# Nanobody mutations against an HTH gntR-type domain-containing protein

Target, an HTH gntR-type domain-containing protein: MSSAGQPGRSAMPIPMSSRQIADDLTARIRSSEYPPGSKLPSLRELADLYSVSVSTIQRALELTRDRGLTVGRAGAGVYVAEA

Starting nanobody (the binder), numbered sequentially: QVQLQESGGGLVQAGGSLRLSCAASGHTDDIFIMGWFRQAPGKEREFVGAITFLSGSTSYADSVKDRFTISRDNAKNTVYLEMNNLKPEDTAVYYCAARVFRRTGGGIFETEDYWGQGTQVTVSS

In silico complex, binder last:
Amino acid sequence: MSSAGQPGRSAMPIPMSSRQIADDLTARIRSSEYPPGSKLPSLRELADLYSVSVSTIQRALELTRDRGLTVGRAGAGVYVAEA
Amino acid sequence: QVQLQESGGGLVQAGGSLRLSCAASGHTDDIFIMGWFRQAPGKEREFVGAITFLSGSTSYADSVKDRFTISRDNAKNTVYLEMNNLKPEDTAVYYCAARVFRRTGGGIFETEDYWGQGTQVTVSS
């Protein structure tokens, strides 16, 4: 866990499901923390933020896509849908 | 850049209740998720529960599920841990933790975890 001036500690592991992550991302998109047309953090960055595997993030992004909130662009990443 | 201060620990009899608080200060707009961890003597620090900033989604360790509740007061930048039906095995130092994210130059995100100093909870039988 990481702390100020103390490298080498384990990360802050938080067990979250893909649905919980999708709900949180939905809230952040609807609040415009991630504005329409903007690029979301990468899969690896999201995995680090939520302390989960890339596979878990991929499943969460399937849910946000099914909700009409995000679109993928091959080779470029995942973007917030246009308003 | 985020400081966390726990409070509310103490001595309580088994079956009792206690409410911990964690006040966050500094650059709190960057807080992504907050949680509670605990460490009993001779054991590794373990996850207790967490709450996401916007959705309010909560996650709990199986050992505390149905007994502990996490809530948050965004106006006060404070997270609470309400502990009910306490057992001697809940005796530990409880740590508040926060994960923040920052955009570095060039659009790259970084994450950093901050920890409080801990508050002692002792449950007597």

All structures and binding outcomes here are computational predictions, and none has been measured.

## Phe32→Met/Asp113→Tyr

Binder Phe32, in CDR1, contacts target Arg28, Leu49 and Tyr50, while Asp113, in CDR3, hydrogen-bonds to the target's Met12 backbone. Predicted stability is essentially unchanged, so the starting design remains the parent sequence. In a shifted pose, Met32 keeps only target Tyr50, and Tyr113 reaches target Pro13 and Ser51. Gains and losses may cancel.

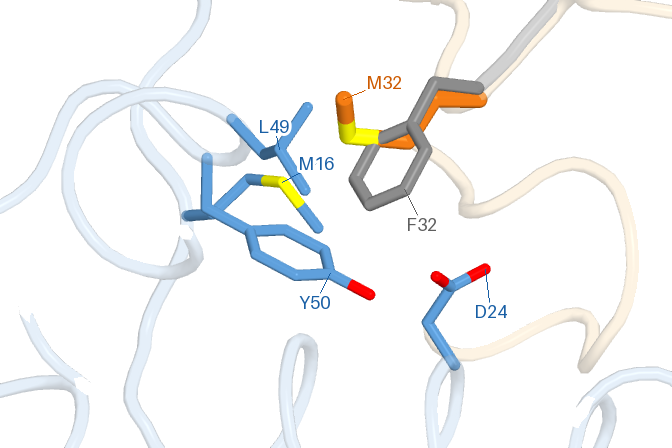
Phe32→Met near target Met16 and Tyr50, with the old binder laid onto the new pose (old side chain gray, new orange, target blue). In every panel, a dashed line is a polar contact in that particular model; some don't hold up in repeat predictions, and the text doesn't count them.

## Phe53→Trp/Ser59→Asp

In CDR2, Phe53 grazes target Arg28, and Ser59 hydrogen-bonds to the target's Pro15 backbone. The mutant is predicted to be about as stable as the parent sequence and is not kept. The binder shifts, with Trp53 making no lasting contact and Asp59 only brushing target Gln20. The serine's hydrogen bond appears dispensable.

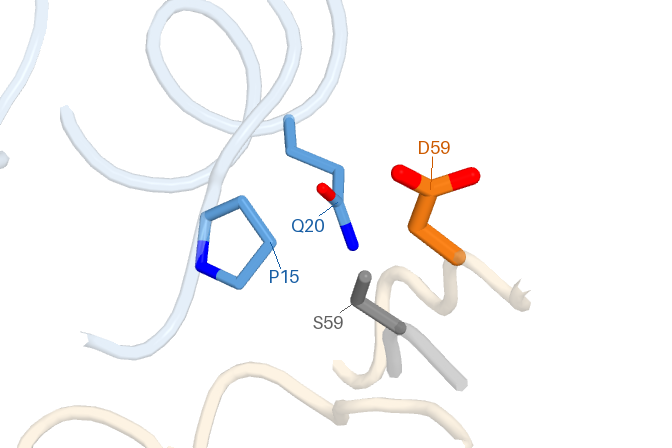
Ser59→Asp with target Pro15 and Gln20.

## Phe32→Leu/Ile33→Glu

Binder Phe32 lies against target Arg28, Leu49 and Tyr50, and its neighbor Ile33 against target Ile14. This pair is predicted to destabilize the complex greatly and is rejected. No reliable binding geometry emerges. A carboxylate beside nonpolar Ile14 would be costly to bury, although the two mutations are not separated here.

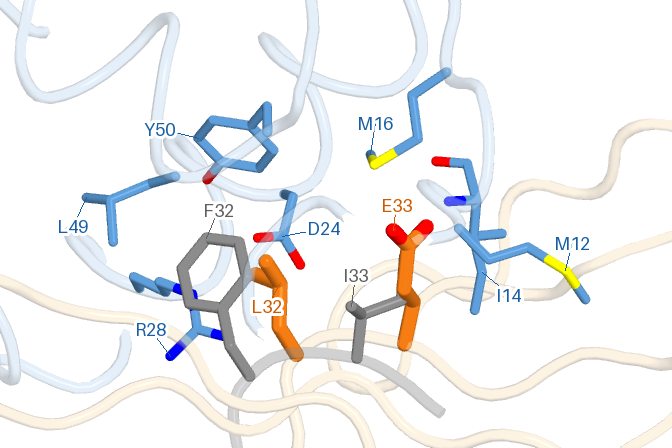
Phe32→Leu/Ile33→Glu with target Ile14, Met16, Arg28 and Tyr50.

## Arg99→Ile/Asp113→Lys

CDR3 Arg99 hydrogen-bonds to target Ser51 and the backbones of Met12, Asp48 and Leu49; binder Asp113 also bonds to Met12. The prediction is neutral, and the parent sequence stays. After a change of pose, both new residues touch target Met12, and Lys113 bonds to the target's Ser10 backbone. Arginine's polar network thus seems replaceable at this stage.

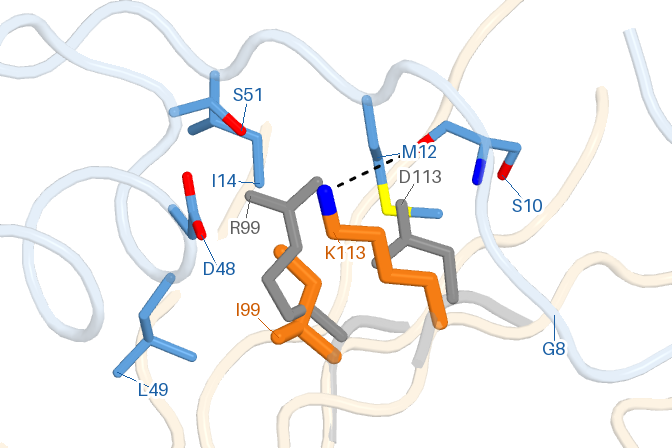
Arg99→Ile/Asp113→Lys with target Ser10, Met12, Leu49 and Ser51.

## Ala50→His/Asp113→His

CDR2 Ala50 touches target Ile14, and binder Asp113 touches target Met12. The histidines are predicted to destabilize the complex and are dropped. The mutant cannot be placed with confidence. Since position 113 has accepted large side chains, crowding of Ile14 by binder His50 is the likelier cause.

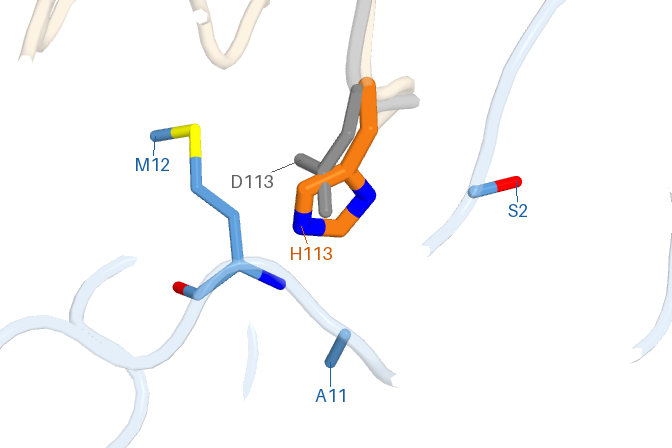
Asp113→His near target Ala11 and Met12, with the mutant laid onto the earlier design's pose.

## Asp113→Asn/Tyr114→Glu

Binder Asp113 bonds to the target's Met12 backbone, whereas adjacent Tyr114 has no persistent partner. Little changes in predicted stability, and neither mutation is retained. Asn113 only skims target Ser10 and Met12, and Glu114 stays unengaged, suggesting that these side chains contribute little.

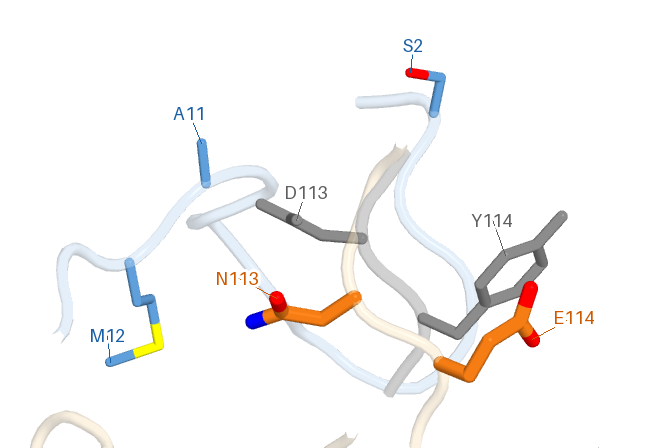
Asp113→Asn/Tyr114→Glu with target Ala11 and Met12.

## Phe101→Ser/Thr111→Asp

Both CDR3 residues rest against target Leu49, and Thr111 also meets target Asp48. Replacing them is predicted to destabilize the complex, so the parent sequence stands. The resulting pose is uncertain. Serine would give up aromatic cover of Leu49, and aspartate could repel Asp48; either might explain the loss.

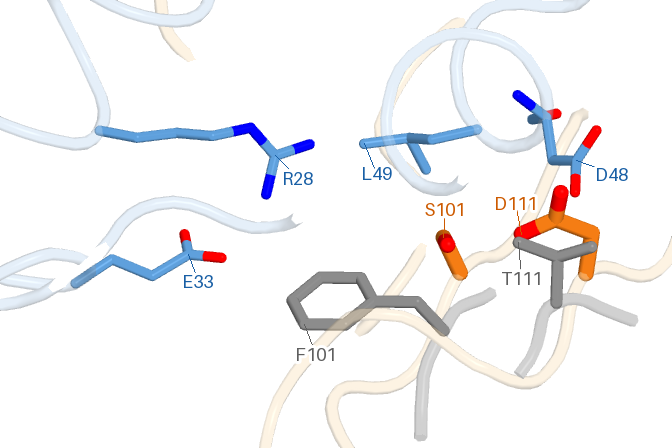
Phe101→Ser/Thr111→Asp with target Asp48 and Leu49.

## Phe32→Leu/Ser55→Ala

Binder Phe32 contacts target Arg28, Leu49 and Tyr50, and CDR2 Ser55 hydrogen-bonds to target Asp24. The mutant is predicted to stabilize the complex greatly and becomes the parent sequence. The binder repositions, with Leu32 against target Met16 and Tyr50 and Ala55 against target Asp23. Binder Ile33 gains target Met16, and framework Phe37 gains target Ile14.

Leucine may fit this nonpolar patch better than the rigid ring, but the credit cannot be divided. Its presence here also points to Glu33 as the liability in Phe32→Leu/Ile33→Glu.

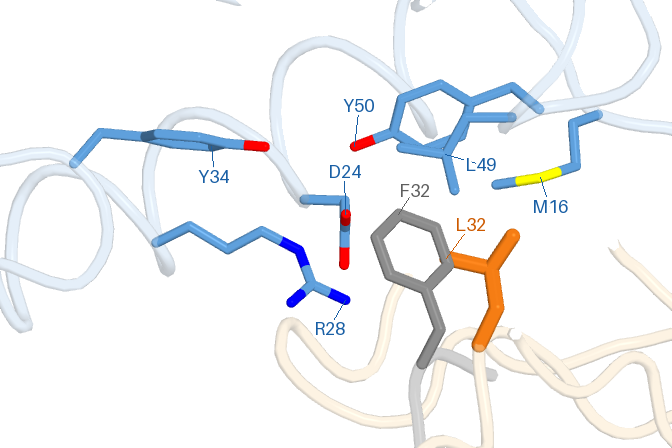
Phe32→Leu with target Met16, Asp24, Arg28 and Tyr50.

## Ile33→Leu/Ala50→Gly

Binder Ile33 now contacts target Ile14 and Met16, while Ala50 lightly touches target Ile14 and Gln20. These mutations are predicted to destabilize the complex and are discarded. Leu33 keeps both partners, but Gly50 no longer reaches Ile14, and binder Ser59 loses a hydrogen bond to Gln20. Altered branching or the missing methyl may loosen the fit.

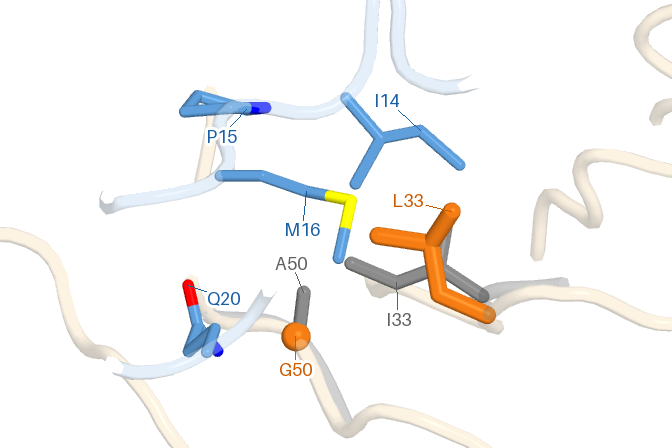
Ile33→Leu/Ala50→Gly with target Ile14, Met16 and Gln20.

## Leu54→Ile/Arg99→Lys

CDR2 Leu54 leans on target Arg28, and binder Arg99 now only grazes target Pro13, Ile14, Tyr50 and Ser51. Predicted stability falls, leaving the parent sequence in place. Ile54 adds target Ala27 and Lys99 bonds to Ser51, but binder Ser57 releases target Gln20 and binder Arg45 releases target Met12. These indirect losses may outweigh the gains.

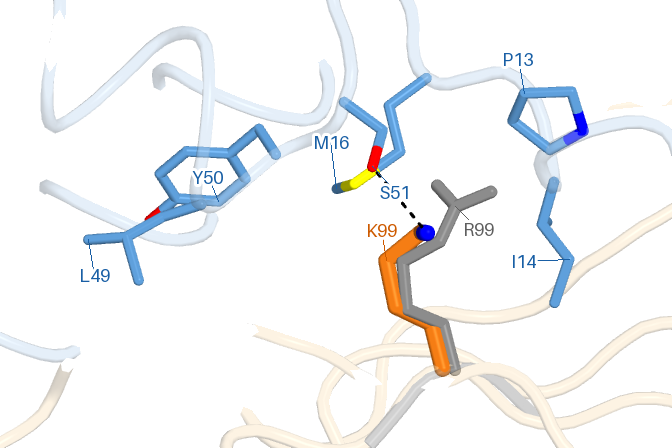
Arg99→Lys with target Pro13, Ile14, Tyr50 and Ser51.

## Ala97→Tyr/Asp113→Pro

At the ends of CDR3, Ala97 touches target Ile14 and Asp113 touches target Ser10. A large destabilization is predicted, and the mutant is rejected. It has no dependable pose. Tyrosine may be too bulky beside Ile14, and proline may distort the base of the loop.

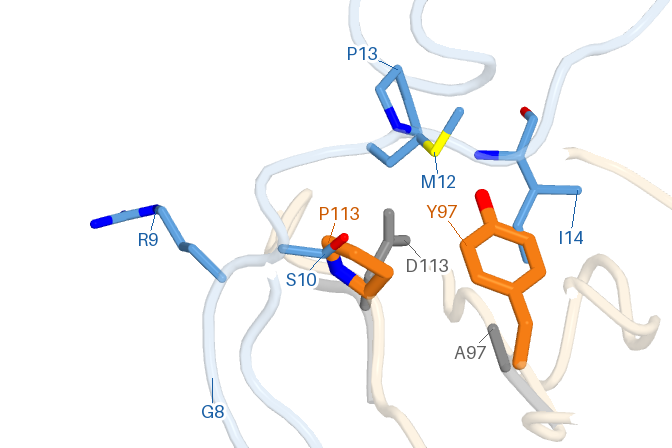
Ala97→Tyr/Asp113→Pro near target Ser10 and Ile14, with the mutant laid onto the earlier design's pose.

## Phe53→Ile/Leu54→Arg

Binder Phe53 has no stable contact, while Leu54 lies against target Arg28. Together the mutations are predicted to stabilize the complex, and both enter the parent sequence. Ile53 remains unengaged. Arg54 stays against Arg28 despite their like charges and forms a salt bridge with target Glu33. Binder Asp30 also pairs with Arg28, though it sits near Glu33. The new charge pairs plausibly outweigh the repulsions.

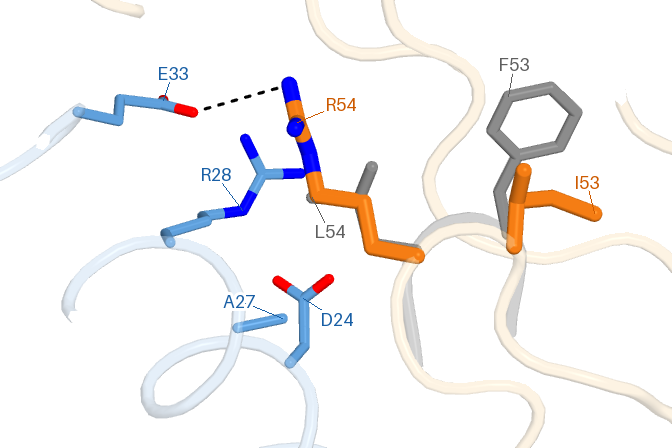
Phe53→Ile/Leu54→Arg with target Ala27, Arg28 and Glu33.

## Arg99→Ser/Thr111→Ser

Binder Arg99 loosely borders target Pro13, Ile14 and Leu49 through Ser51, and Thr111 contacts Leu49. The serines are predicted to destabilize the complex and are not carried forward. Ser99 just reaches Ile14, and Ser111 bonds to target Arg9 instead. The smaller side chains may let the binder slide, since its pose changes and its Asp30 loses target Arg28.

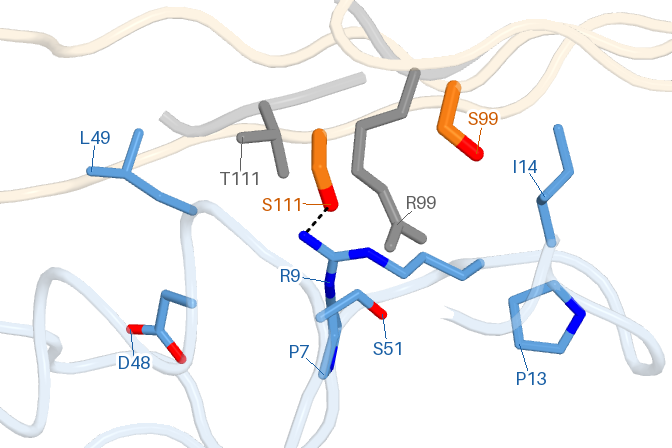
Arg99→Ser/Thr111→Ser with target Arg9, Ile14 and Leu49.

## Leu32→Asn/Phe101→Val

Binder Leu32 contacts target Met16, Asp24 and Tyr50, and Phe101 spans target Arg28, Leu49 and Tyr50. Predicted stability drops sharply, so the parent sequence is retained. In a rearranged pose, Asn32 hydrogen-bonds to Arg28, Val101 keeps only Leu49, and binder Asp30 loses its salt bridge. A hydrogen bond probably cannot repay the loss of nonpolar contact around Tyr50.

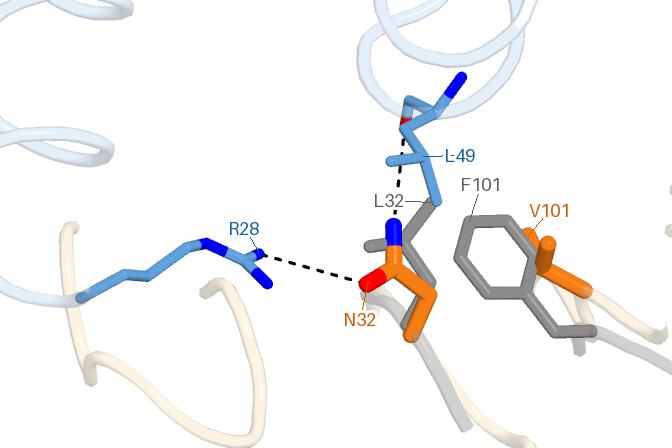
Leu32→Asn/Phe101→Val near target Arg28 and Leu49, with the old binder laid onto the new pose.

## Ile33→Val/Ile108→Met

Binder Ile33 sits against target Ile14 and Met16, and CDR3 Ile108 against target Leu49. The pair is predicted to destabilize the complex strongly and is set aside. Val33 keeps its partners, but Met108 disengages. Binder Phe101 also loses target Tyr50, and Asp30 loses target Arg28. Both isoleucines may supply a close fit, though their roles are not separated.

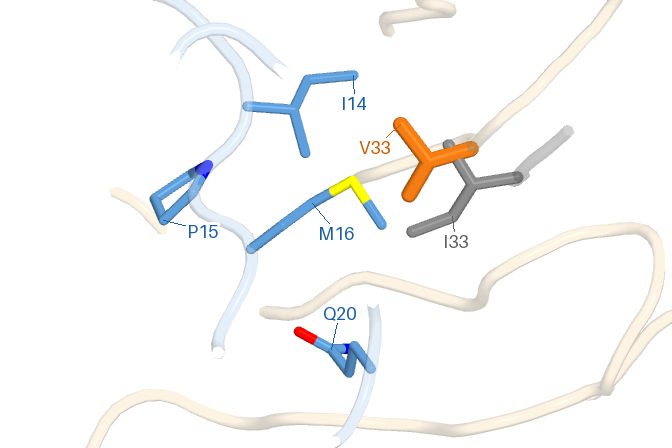
Ile33→Val with target Ile14, Pro15, Met16 and Gln20.

## Arg99→Gln/Thr111→Val

Binder Arg99 makes light contacts around target Ile14 and Leu49, and Thr111 rests on Leu49. Here the prediction is a large destabilization, and the parent sequence stays. Gln99 bonds to the Ile14 backbone, while Val111 makes a backbone hydrogen bond with target Gly8. Both leave Leu49, and binder Asp30 again loses target Arg28, which the new bonds apparently fail to offset.

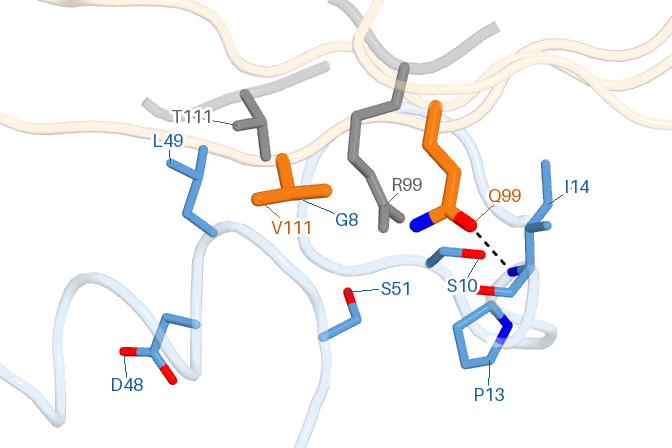
Arg99→Gln/Thr111→Val with target Gly8, Ile14 and Leu49.

## Thr104→Ser/Thr111→Lys

In CDR3, Thr104 has no lasting partner and Thr111 contacts target Leu49. This mutant is predicted to stabilize the complex and becomes the parent sequence. Ser104 stays free. Lys111 keeps Leu49 and adds a salt bridge to target Asp48 and a hydrogen bond to its backbone, while binder Arg99 bonds to the Leu49 backbone. Lysine is the likelier contributor, as its long chain can cover the leucine while its charge reaches the aspartate.

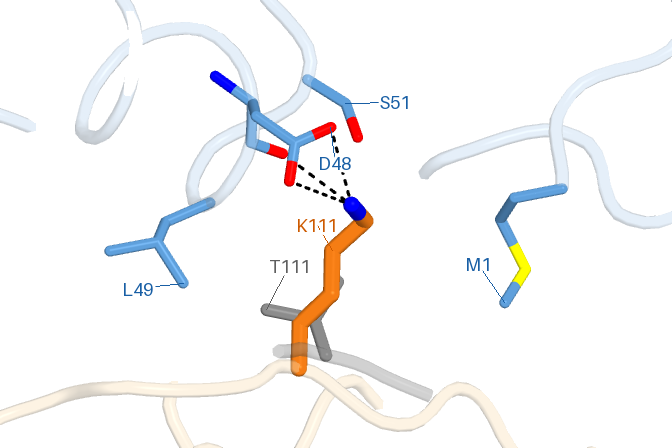
Thr111→Lys with target Asp48, Leu49 and Ser51.

## Arg54→His/Arg103→Phe

Binder Arg54 and CDR3 Arg103 both form salt bridges with target Glu33 while lying close to target Arg28. Their replacement is predicted to destabilize the complex greatly and is rejected. His54 touches target Ala27 and Arg28, and Phe103 meets target Tyr34, but neither pairs with Glu33. The pose moves, and binder Asp30 and Leu32 lose contacts. Pairing with Glu33 seems to matter more than relieving repulsion from Arg28.

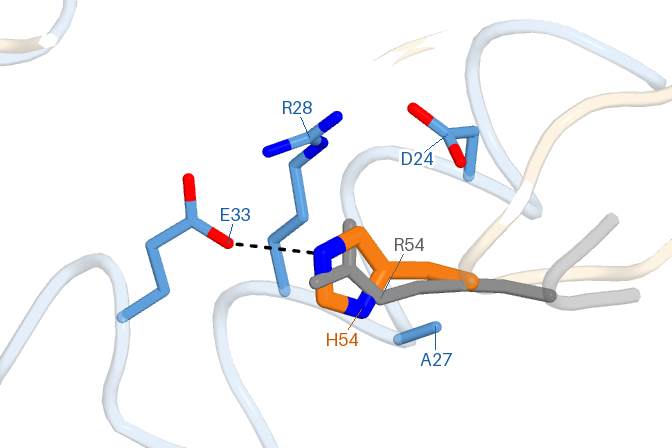
Arg54→His with target Ala27, Arg28 and Glu33.

## Final design and target preferences

The best design carries Phe32→Leu/Phe53→Ile/Leu54→Arg/Ser55→Ala/Thr104→Ser/Thr111→Lys. It has a confidently modelled interface and is predicted to stabilize the complex greatly relative to the start.

Final sequence: QVQLQESGGGLVQAGGSLRLSCAASGHTDDILIMGWFRQAPGKEREFVGAITIRAGSTSYADSVKDRFTISRDNAKNTVYLEMNNLKPEDTAVYYCAARVFRRSGGGIFEKEDYWGQGTQVTVSS

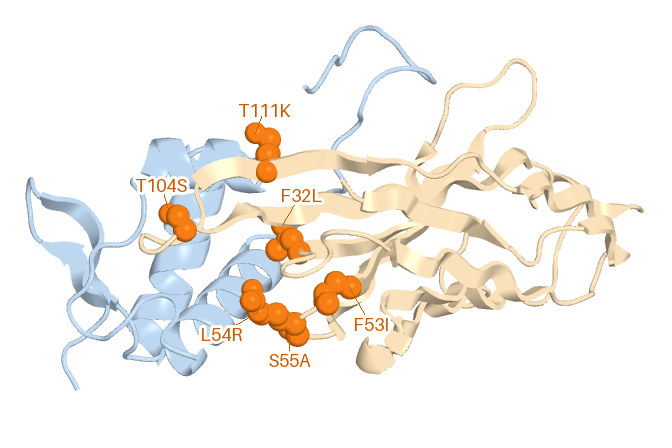
The final complex, with the target pale blue, the binder pale orange and side chains that differ from the start as orange spheres.

The predictions favor a closely fitted nonpolar center. Binder Leu32, Ile33, Phe37 and Phe47 cover the target's Met12–Met16 loop, with small alanines at binder positions 50 and 97 nearby. Binder Leu32, Phe101 and Ile108 together cover the target's helical Leu49 and Tyr50.

Around this center, they favor complementary charges: binder Arg54 and Arg103 for target Glu33, binder Lys111 for target Asp48, and binder Asp30 for target Arg28. Binder Ala55 suits the spot beside target Asp23, and Arg99, though replaceable at first, is best kept in the later poses. Binder positions 53, 104 and 114 have little direct role.

The predictions disfavor bulk at binder positions 50 and 97, polar or smaller residues at 32, 33 and 101, an acid at 111, and removal of the arginines facing target Glu33. Even conservative changes at 33 and 108 occur in mutants predicted to be less stable. Because every mutant carries paired changes, these single-position preferences remain inferences.